# Reshaping a nanobody against cytidylate kinase

A tryptophan, with its broad two-ring side chain, sits on a helix of cytidylate kinase from Eubacteriales. Around it lie tyrosines, small alanines and charged residues, with a short loop nearby. This is the site our nanobody (VHH) is modelled against.

Target sequence: MHKKIITISREFGSGGRTIGKMAAEELGISCYDRELIERVAEKTGFAAEYVREQGEDVPARNLFAYVSAGRGMDGLSPEDYLWAAQSKVIWELAEKEPCVIVGRCADYVLRNRTDCLNVFIHASMEKRAERIVRLYGERDTSPMKRLREKDKRRKVNYKYYTDREWGMAQNYHITLDSGELGQERCVQILTDLYKTEYV

Starting nanobody: QVQLQESGGGLVQAGGSLRLSCAASGSSIRFNVVGWYRQAPGKQRELLASILLDRLKNYADSVKDRFTISRDNAKNTVYLQINSLKPEDTAVYYCNSKELLTYDSSIDYWGQGTQVTVSS

A model of the two together, with the target as the first chain:
Amino acid sequence: MHKKIITISREFGSGGRTIGKMAAEELGISCYDRELIERVAEKTGFAAEYVREQGEDVPARNLFAYVSAGRGMDGLSPEDYLWAAQSKVIWELAEKEPCVIVGRCADYVLRNRTDCLNVFIHASMEKRAERIVRLYGERDTSPMKRLREKDKRRKVNYKYYTDREWGMAQNYHITLDSGELGQERCVQILTDLYKTEYV
Amino acid sequence: QVQLQESGGGLVQAGGSLRLSCAASGSSIRFNVVGWYRQAPGKQRELLASILLDRLKNYADSVKDRFTISRDNAKNTVYLQINSLKPEDTAVYYCNSKELLTYDSSIDYWGQGTQVTVSS
Repeated sequence: MHKKIITISREFGSGGRTIGKMAAEELGISCYDRELIERVAEKTGFAAEYVREQGEDVPARNLFAYVSAGRGMDGLSPEDYLWAAQSKVIWELAEKEPCVIVGRCADYVLRNRTDCLNVFIHASMEKRAERIVRLYGERDTSPMKRLREKDKRRKVNYKYYTDREWGMAQNYHITLDSGELGQERCVQILTDLYKTEYV
Repeated sequence: QVQLQESGGGLVQAGGSLRLSCAASGSSIRFNVVGWYRQAPGKQRELLASILLDRLKNYADSVKDRFTISRDNAKNTVYLQINSLKPEDTAVYYCNSKELLTYDSSIDYWGQGTQVTVSS
């Protein structure tokens, strides 16, 4: 059998999203990142009257308020509902077509499939710090603090929804140090593994 | 369209236990909020427990230490384990599947219910 789906988890600033997009382009398949998955999930939950009042992306936050108006009866948070909606989108995209899915715990969402290549991209703190300053500029918060905070949120979120340890090698089919290997080599490795015939 | 079929009710002595099943057909309920409700004669229907995905659960205070909700996505089925039953638990138990985050968020699918009768 061949792999159909690549899931990419990554440390902030490691270039995992870029590697995912480049791999998808080389393979001629779609790439779905965090923002695109979020937009699709939010659109499936819009109420007509809510869209009428807001007129832009703000509807996603008011959709959470709309769902929260009923939350007192079922006890679920707006974040829980958004997670469920995003999980549904990931599931449906993977059913529909070959693709690369970046983030959103897609490795866990698709855990019962045998045609997924689950990937974790990492790099040294130093290389990631240089990258985020180059791409996003200097901020009031130091680059090192920005990395730690972002990765901490990913770690906490992953643990909460999956009960797994984010970045642990046992969760993934392959982990790649993009800082050492370079983005192009990571892409080559991933596309080679995608094209491989598995027994 | 989802059709829900409850089972597992019956007559049980006080202090006993039952496992209620809500089997779904037509479409997957994997991403729906599934809730268990009950209604005794002359009373309003009350929510007992809800589940979203595998791990996101909520319970009414009145039952949180006696009832457990779970699901088996391979069977498209949600369960309610009801322990330490009291005569006050006598009611028709209903399963509800709420379609999550759609333009038609008011669509609820209900089963026909299963009777639980707790004798003293």

All structures and binding changes here are computed predictions, not experimental observations. Numbering runs sequentially along each chain, without an antibody scheme. Every substitution is in the nanobody, and each variant is built on and compared with the incumbent, the best design so far.

## F31V/L56I/N58I

What happens with valine in CDR1 and two isoleucines in CDR2?

Prediction: a large loss. In the starting design, F31 rests against target S87, K88 and W91, L56 meets target D80, Y160 and Y161, and N58 hydrogen-bonds to the backbone of target D74. The variant cannot be placed reliably. Losing the ring, changing the branching or removing the hydrogen bond could each contribute.

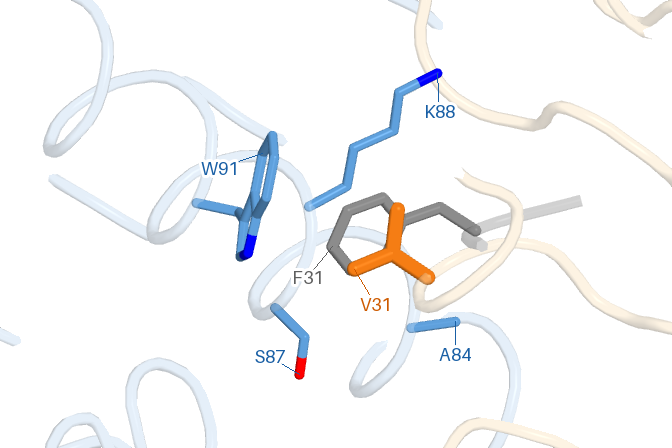
F31V beside target A84, S87, K88 and W91, with the old side chain gray, the new one orange and target residues blue. Only one of the repeated predictions is pictured each time, with dashes for its possible hydrogen bonds; the text follows the consensus of the predictions, so the two can differ.

## F31D/T102N

How do aspartate in CDR1 and asparagine in CDR3 fare?

Prediction: the modelled interface deteriorates sharply, leaving no trustworthy pose. T102 only grazes the target, whereas F31 lies against target W91. Swapping that ring for a short, charged group seems the likelier cause, though the substitutions are not separated.

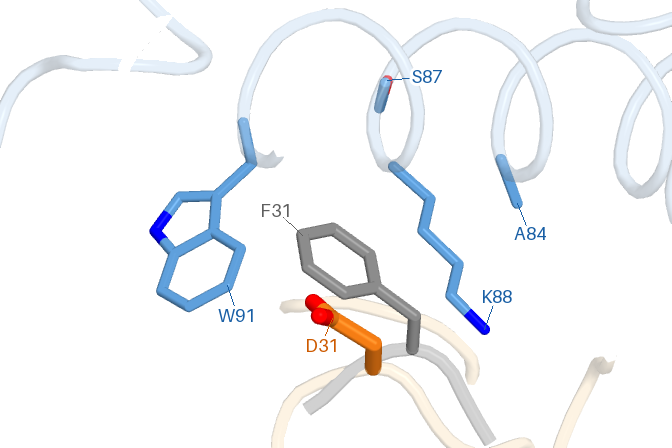
F31D with target A84, S87, K88 and W91.

## L52F/L56I/L100N

What if two CDR2 leucines and one in CDR3 are replaced?

Prediction: the loss is large, and the binder's position becomes uncertain. L52 and L56 cover the surface around target D80, while L52 and L100 both touch target Y81. Much of the nonpolar contact changes at once, so no single substitution can be blamed.

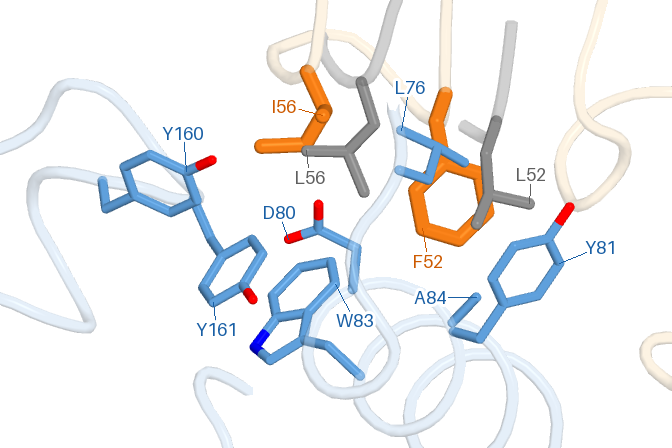
L52F/L56I amid target L76, D80, Y81, W83, A84, Y160 and Y161.

## S105V

Does valine in place of a CDR3 serine matter?

Prediction: essentially no change. Neither side chain keeps a steady contact with the target. A hydrogen bond appears elsewhere, from binder D54 to target Y108, but the starting design remains the incumbent.

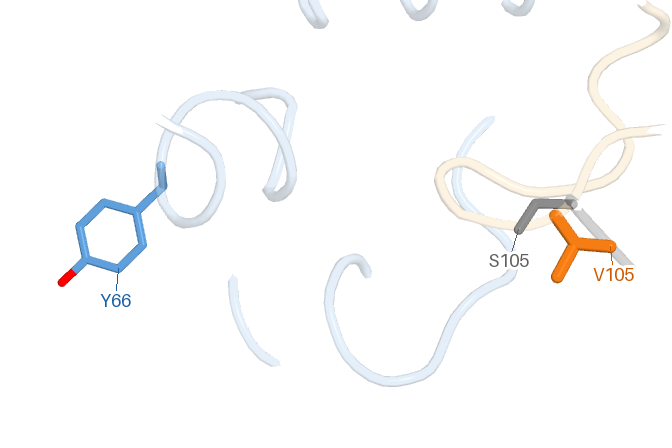
S105V with target Y66.

## D54E/Y103I

What comes of a longer acid in CDR2 and isoleucine in CDR3?

Prediction: a gain, and this variant becomes the incumbent. E54 preserves the salt bridge that D54 makes with target R111. Y103 touches target F46, but I103 finds no lasting partner. Glutamate's extra reach may suit the bridge, although the contacts do not explain the result.

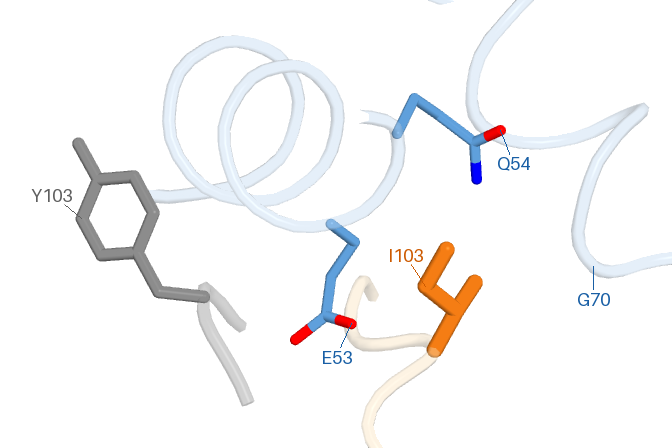
Y103I with target E53, Q54 and G70, the old binder overlaid on the new pose.

## L52N/K98L

Can CDR2 take an asparagine while CDR3 takes a leucine?

Prediction: a large loss, with no dependable placement on the target. L52 sits against target L76, Y81 and A84, a largely nonpolar patch that probably suits an amide poorly. K98 forms a salt bridge with target D74, which leucine cannot make. Either change could be responsible.

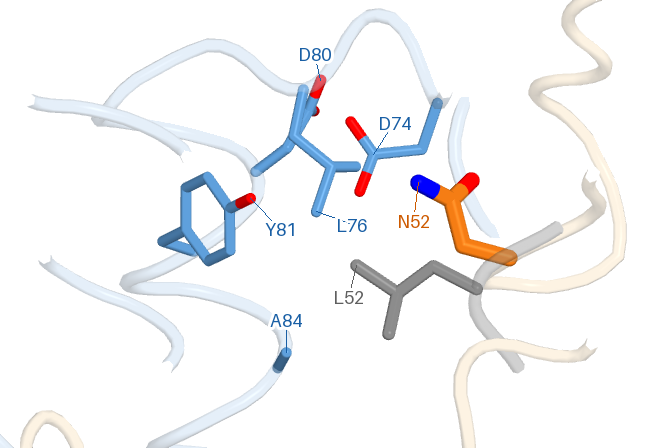
L52N with target D74, L76, D80, Y81 and A84.

## L100G/L101R

What if neighboring CDR3 leucines become glycine and arginine?

Prediction: the modelled interface deteriorates. L100 covers target Y81, A84 and A85, contacts that glycine gives up. L101 meets target G45 and A85, while arginine only skims target T44, G45 and F46. The pose shifts and binder L52 reaches target D80, apparently too little to replace the lost packing.

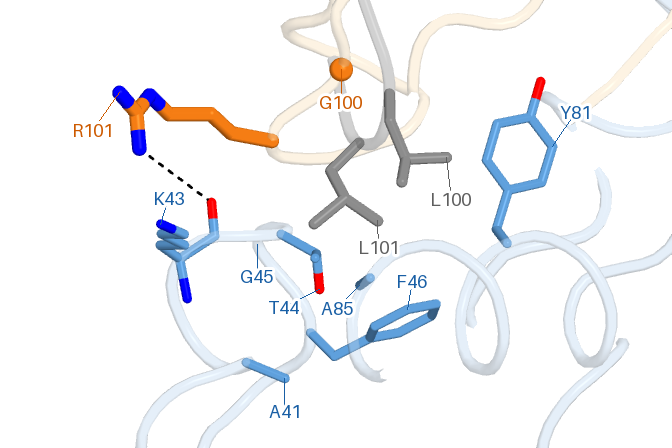
L100G/L101R near target T44, G45, F46, Y81 and A85.

## N58Y/T102S

How do tyrosine in CDR2 and serine in CDR3 compare?

Prediction: the modelled interface improves, and both substitutions carry forward. N58 touches target G75, while the broader Y58 spans D74 as well. Where T102 has no steady partner, S102 makes a backbone hydrogen bond to target R71. That arginine also gains a salt bridge with binder D108 and a backbone hydrogen bond with binder K98, though binder L101 leaves target A85. Better engagement of this stretch plausibly explains the gain.

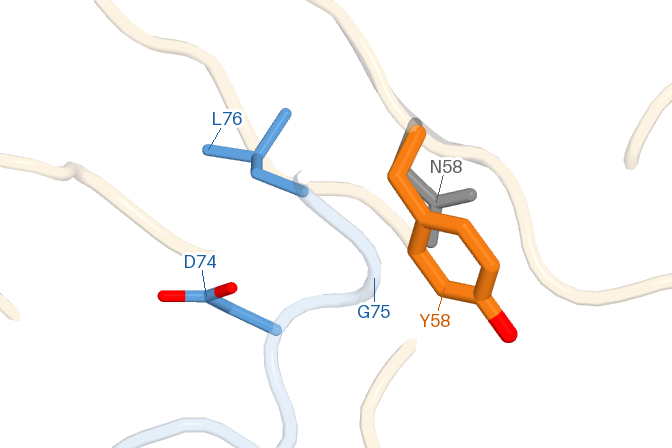
N58Y beside target D74, G75 and L76.

## R30E/L52F/R55V

What follows from replacing arginines in CDR1 and CDR2 and enlarging residue 52?

Prediction: a gain, making this the new incumbent. The pose shifts. R30 lies against target W91, whereas E30 hydrogen-bonds to target N112. Residue 52 trades target L76 and Y81 for W83 and S87, keeping A84. V55 gives up arginine's salt bridge with target D163 but touches Y161 alongside T162 and D163.

Binder F31, L53 and L56 also reach target V109, Y108 and L76, respectively, while some other contacts lapse. Broader nonpolar packing may outweigh those losses. L52F also appears in an earlier losing combination, so its own contribution is unresolved.

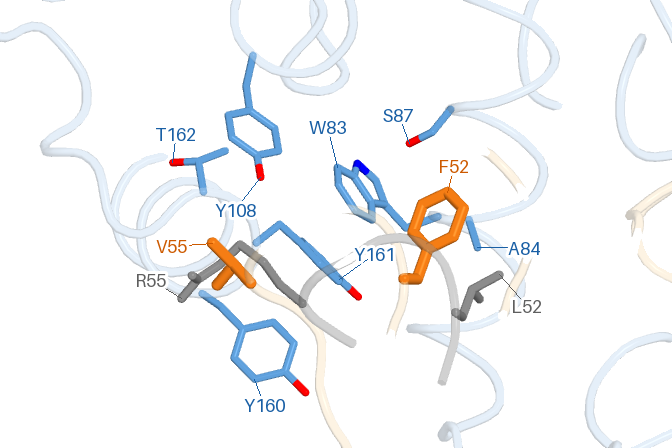
L52F/R55V with target W83, A84, S87, Y108, Y160, Y161 and T162.

## D104S

Does removing a CDR3 negative charge make a difference?

Prediction: the modelled interface holds level, and the incumbent stays. Aspartate and serine both merely brush target Y66, so the charge seems to do little here.

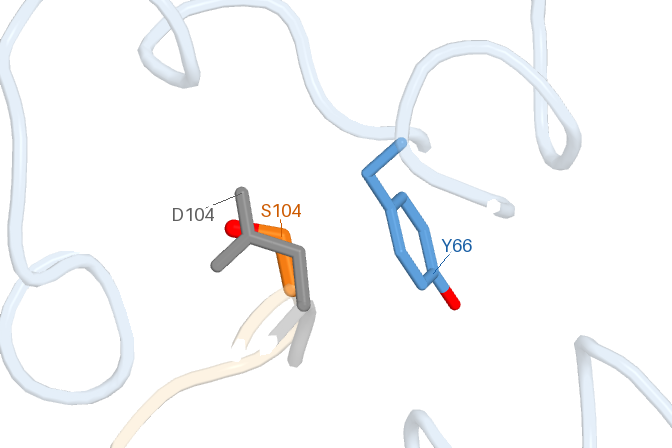
D104S with target Y66.

## F31Y/E54Y

What does a tyrosine in each of CDR1 and CDR2 do?

Prediction: a loss. Y31 keeps phenylalanine's contacts with target K88, W91 and V109 and hydrogen-bonds to the V109 backbone, but lets go of S87. Y54 still leans on target R111, without glutamate's salt bridge. Losing that charge pair is a plausible cause, though Y31 may share responsibility.

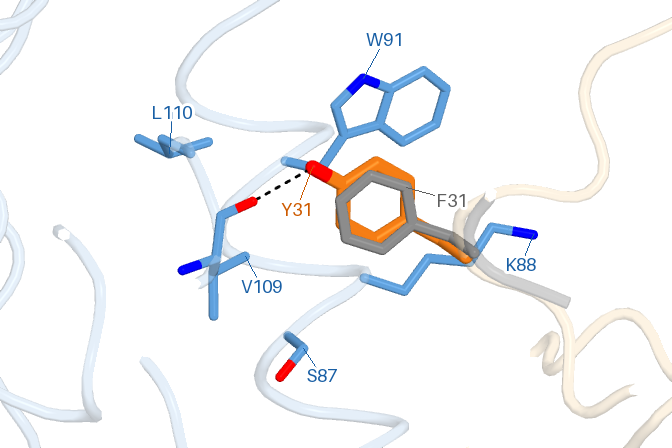
F31Y with target S87, K88, W91, V109 and L110.

## S50L

How does leucine compare with serine at the start of CDR2?

Prediction: the modelled interface improves, and L50 joins the incumbent. Serine hydrogen-bonds to the backbone of target D74, while leucine nestles against target G75 and L76. Binder V33 moves from target D74 and L76 to Y81, and binder I103 loses a backbone hydrogen bond with target A41. Nonpolar contact with the loop appears to be worth more than the bonds surrendered.

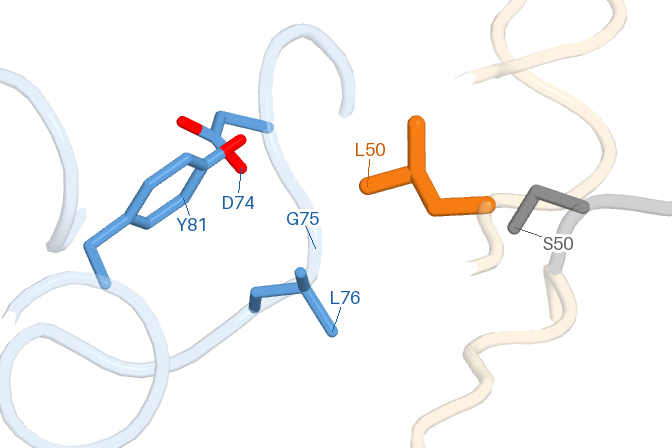
S50L with target D74, G75, L76 and Y81.

## D104G

What if this CDR3 position has no side chain?

Prediction: no appreciable change, so D104 stays. Aspartate grazes target T44 and glycine grazes target M73. Binder I103 picks up target A41 and E42 as binder L100 loses target Y81. As with serine, position 104 looks peripheral.

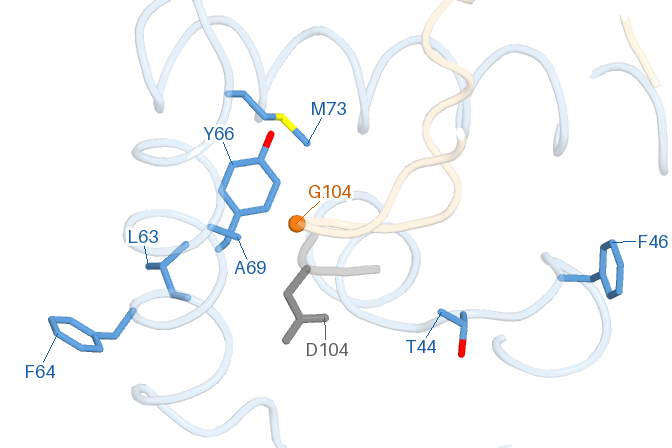
D104G near target T44, F64, Y66 and M73.

## Y58R/S102V/I103T

How does arginine in CDR2 combine with valine and threonine in CDR3?

Prediction: a large loss. R58 exchanges tyrosine's contact with target G75 for contact with L76, a salt bridge with D80 and a hydrogen bond to Y160. V102 touches target T44 as serine does. I103, which by now rests on target T44 and F64, becomes a threonine with no steady contact. That lost packing may matter, as may the cost of drawing arginine out of water. New polar bonds alone do not ensure a predicted gain.

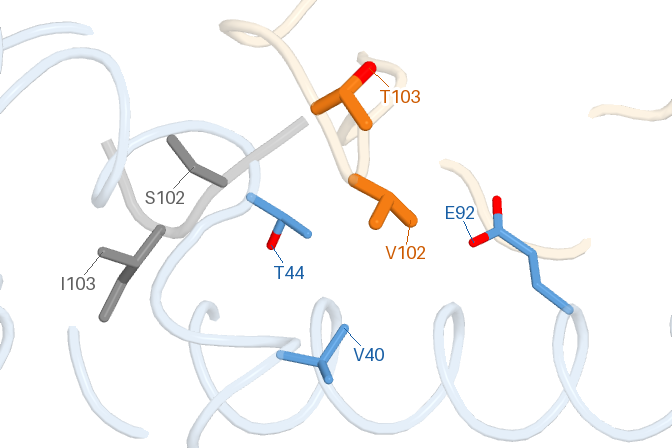
S102V/I103T with target V40, T44 and E92, the old binder overlaid on the new pose.

## L56M

Can methionine stand in for this CDR2 leucine?

Prediction: the modelled interface deteriorates. Both residues touch target L76, D80 and Y161, but methionine trades Y160 for W83. Binder Y58 also reaches target L76. The contacts give no clear cause, though leucine's compact, branched shape may fit better than a flexible chain.

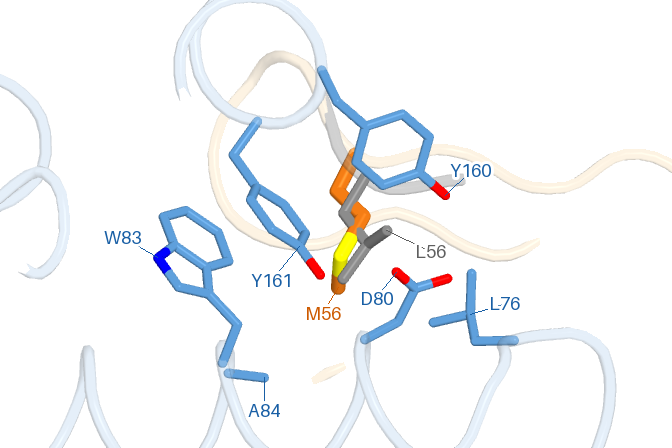
L56M amid target L76, D80, W83, A84, Y160 and Y161.

## F31L

What happens when CDR1's phenylalanine alone becomes leucine?

Prediction: a loss. Phenylalanine spans target S87, K88, W91 and V109, while leucine retains only W91. This isolated substitution suggests that being nonpolar is not enough and that the ring's breadth matters, consistent with the earlier variants carrying valine or aspartate.

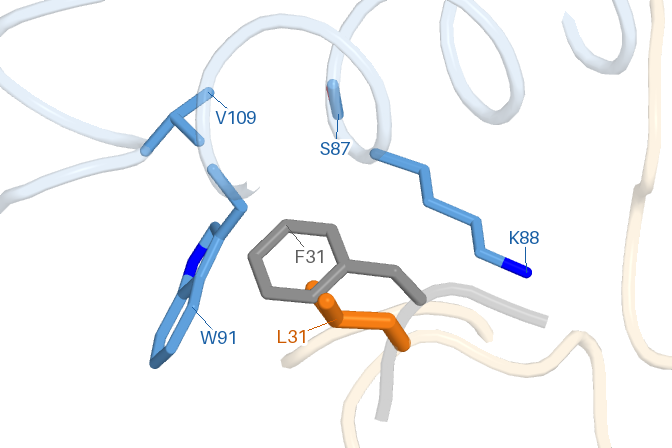
F31L with target S87, K88, W91 and V109.

## F31L/L50F

What if CDR1 and CDR2 swap phenylalanine and leucine?

Prediction: the modelled interface deteriorates severely. L31 again holds only target W91. F50 touches target G75 and L76 just as leucine does, but binder V33 switches from target Y81 to L76, binder L56 loses L76, and binder K98 meets target D74. The loss exceeds that of F31L alone, suggesting that the bulkier F50 unsettles its neighbors.

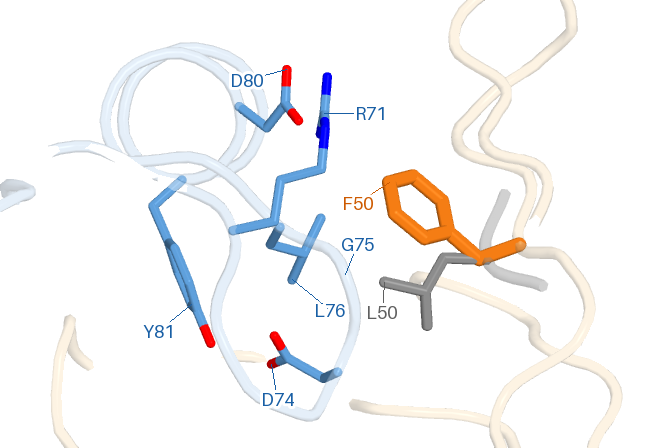
L50F with target R71, D74, G75, L76, D80 and Y81.

## What the target favors

The best design carries R30E/S50L/L52F/D54E/R55V/N58Y/T102S/Y103I. It shows a large predicted gain over the start, with a confidently modelled interface.

Final nanobody: QVQLQESGGGLVQAGGSLRLSCAASGSSIEFNVVGWYRQAPGKQRELLALIFLEVLKYYADSVKDRFTISRDNAKNTVYLQINSLKPEDTAVYYCNSKELLSIDSSIDYWGQGTQVTVSS

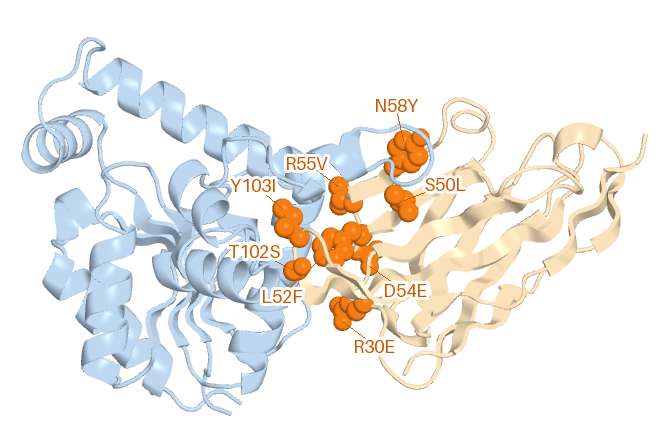
The final complex, with the target pale blue, the binder pale orange and side chains that differ from the start as orange spheres.

The predictions favor a mostly nonpolar surface with closely matched shapes. Single substitutions give the clearest evidence: phenylalanine at binder 31 beside target W91, leucine at 50 against target G75 and L76, and leucine at 56 against target Y160 and Y161.

Other preferences come from combinations and are less certain. They include an aromatic at binder 52 by target W83, valine at 55 by target Y161 and tyrosine at 58 over target G75. In CDR3, L100 covers target Y81, A84 and A85, and I103 meets target T44 and F64. An acid at binder 54 pairs with target R111. Binder E99 likewise pairs with target K88, though it is never varied.

The predictions argue against shrinking binder 31, enlarging 50 beyond leucine, or giving up nonpolar side chains at 52, 100 and 103. The substitutions tried at 104 and 105 make little difference.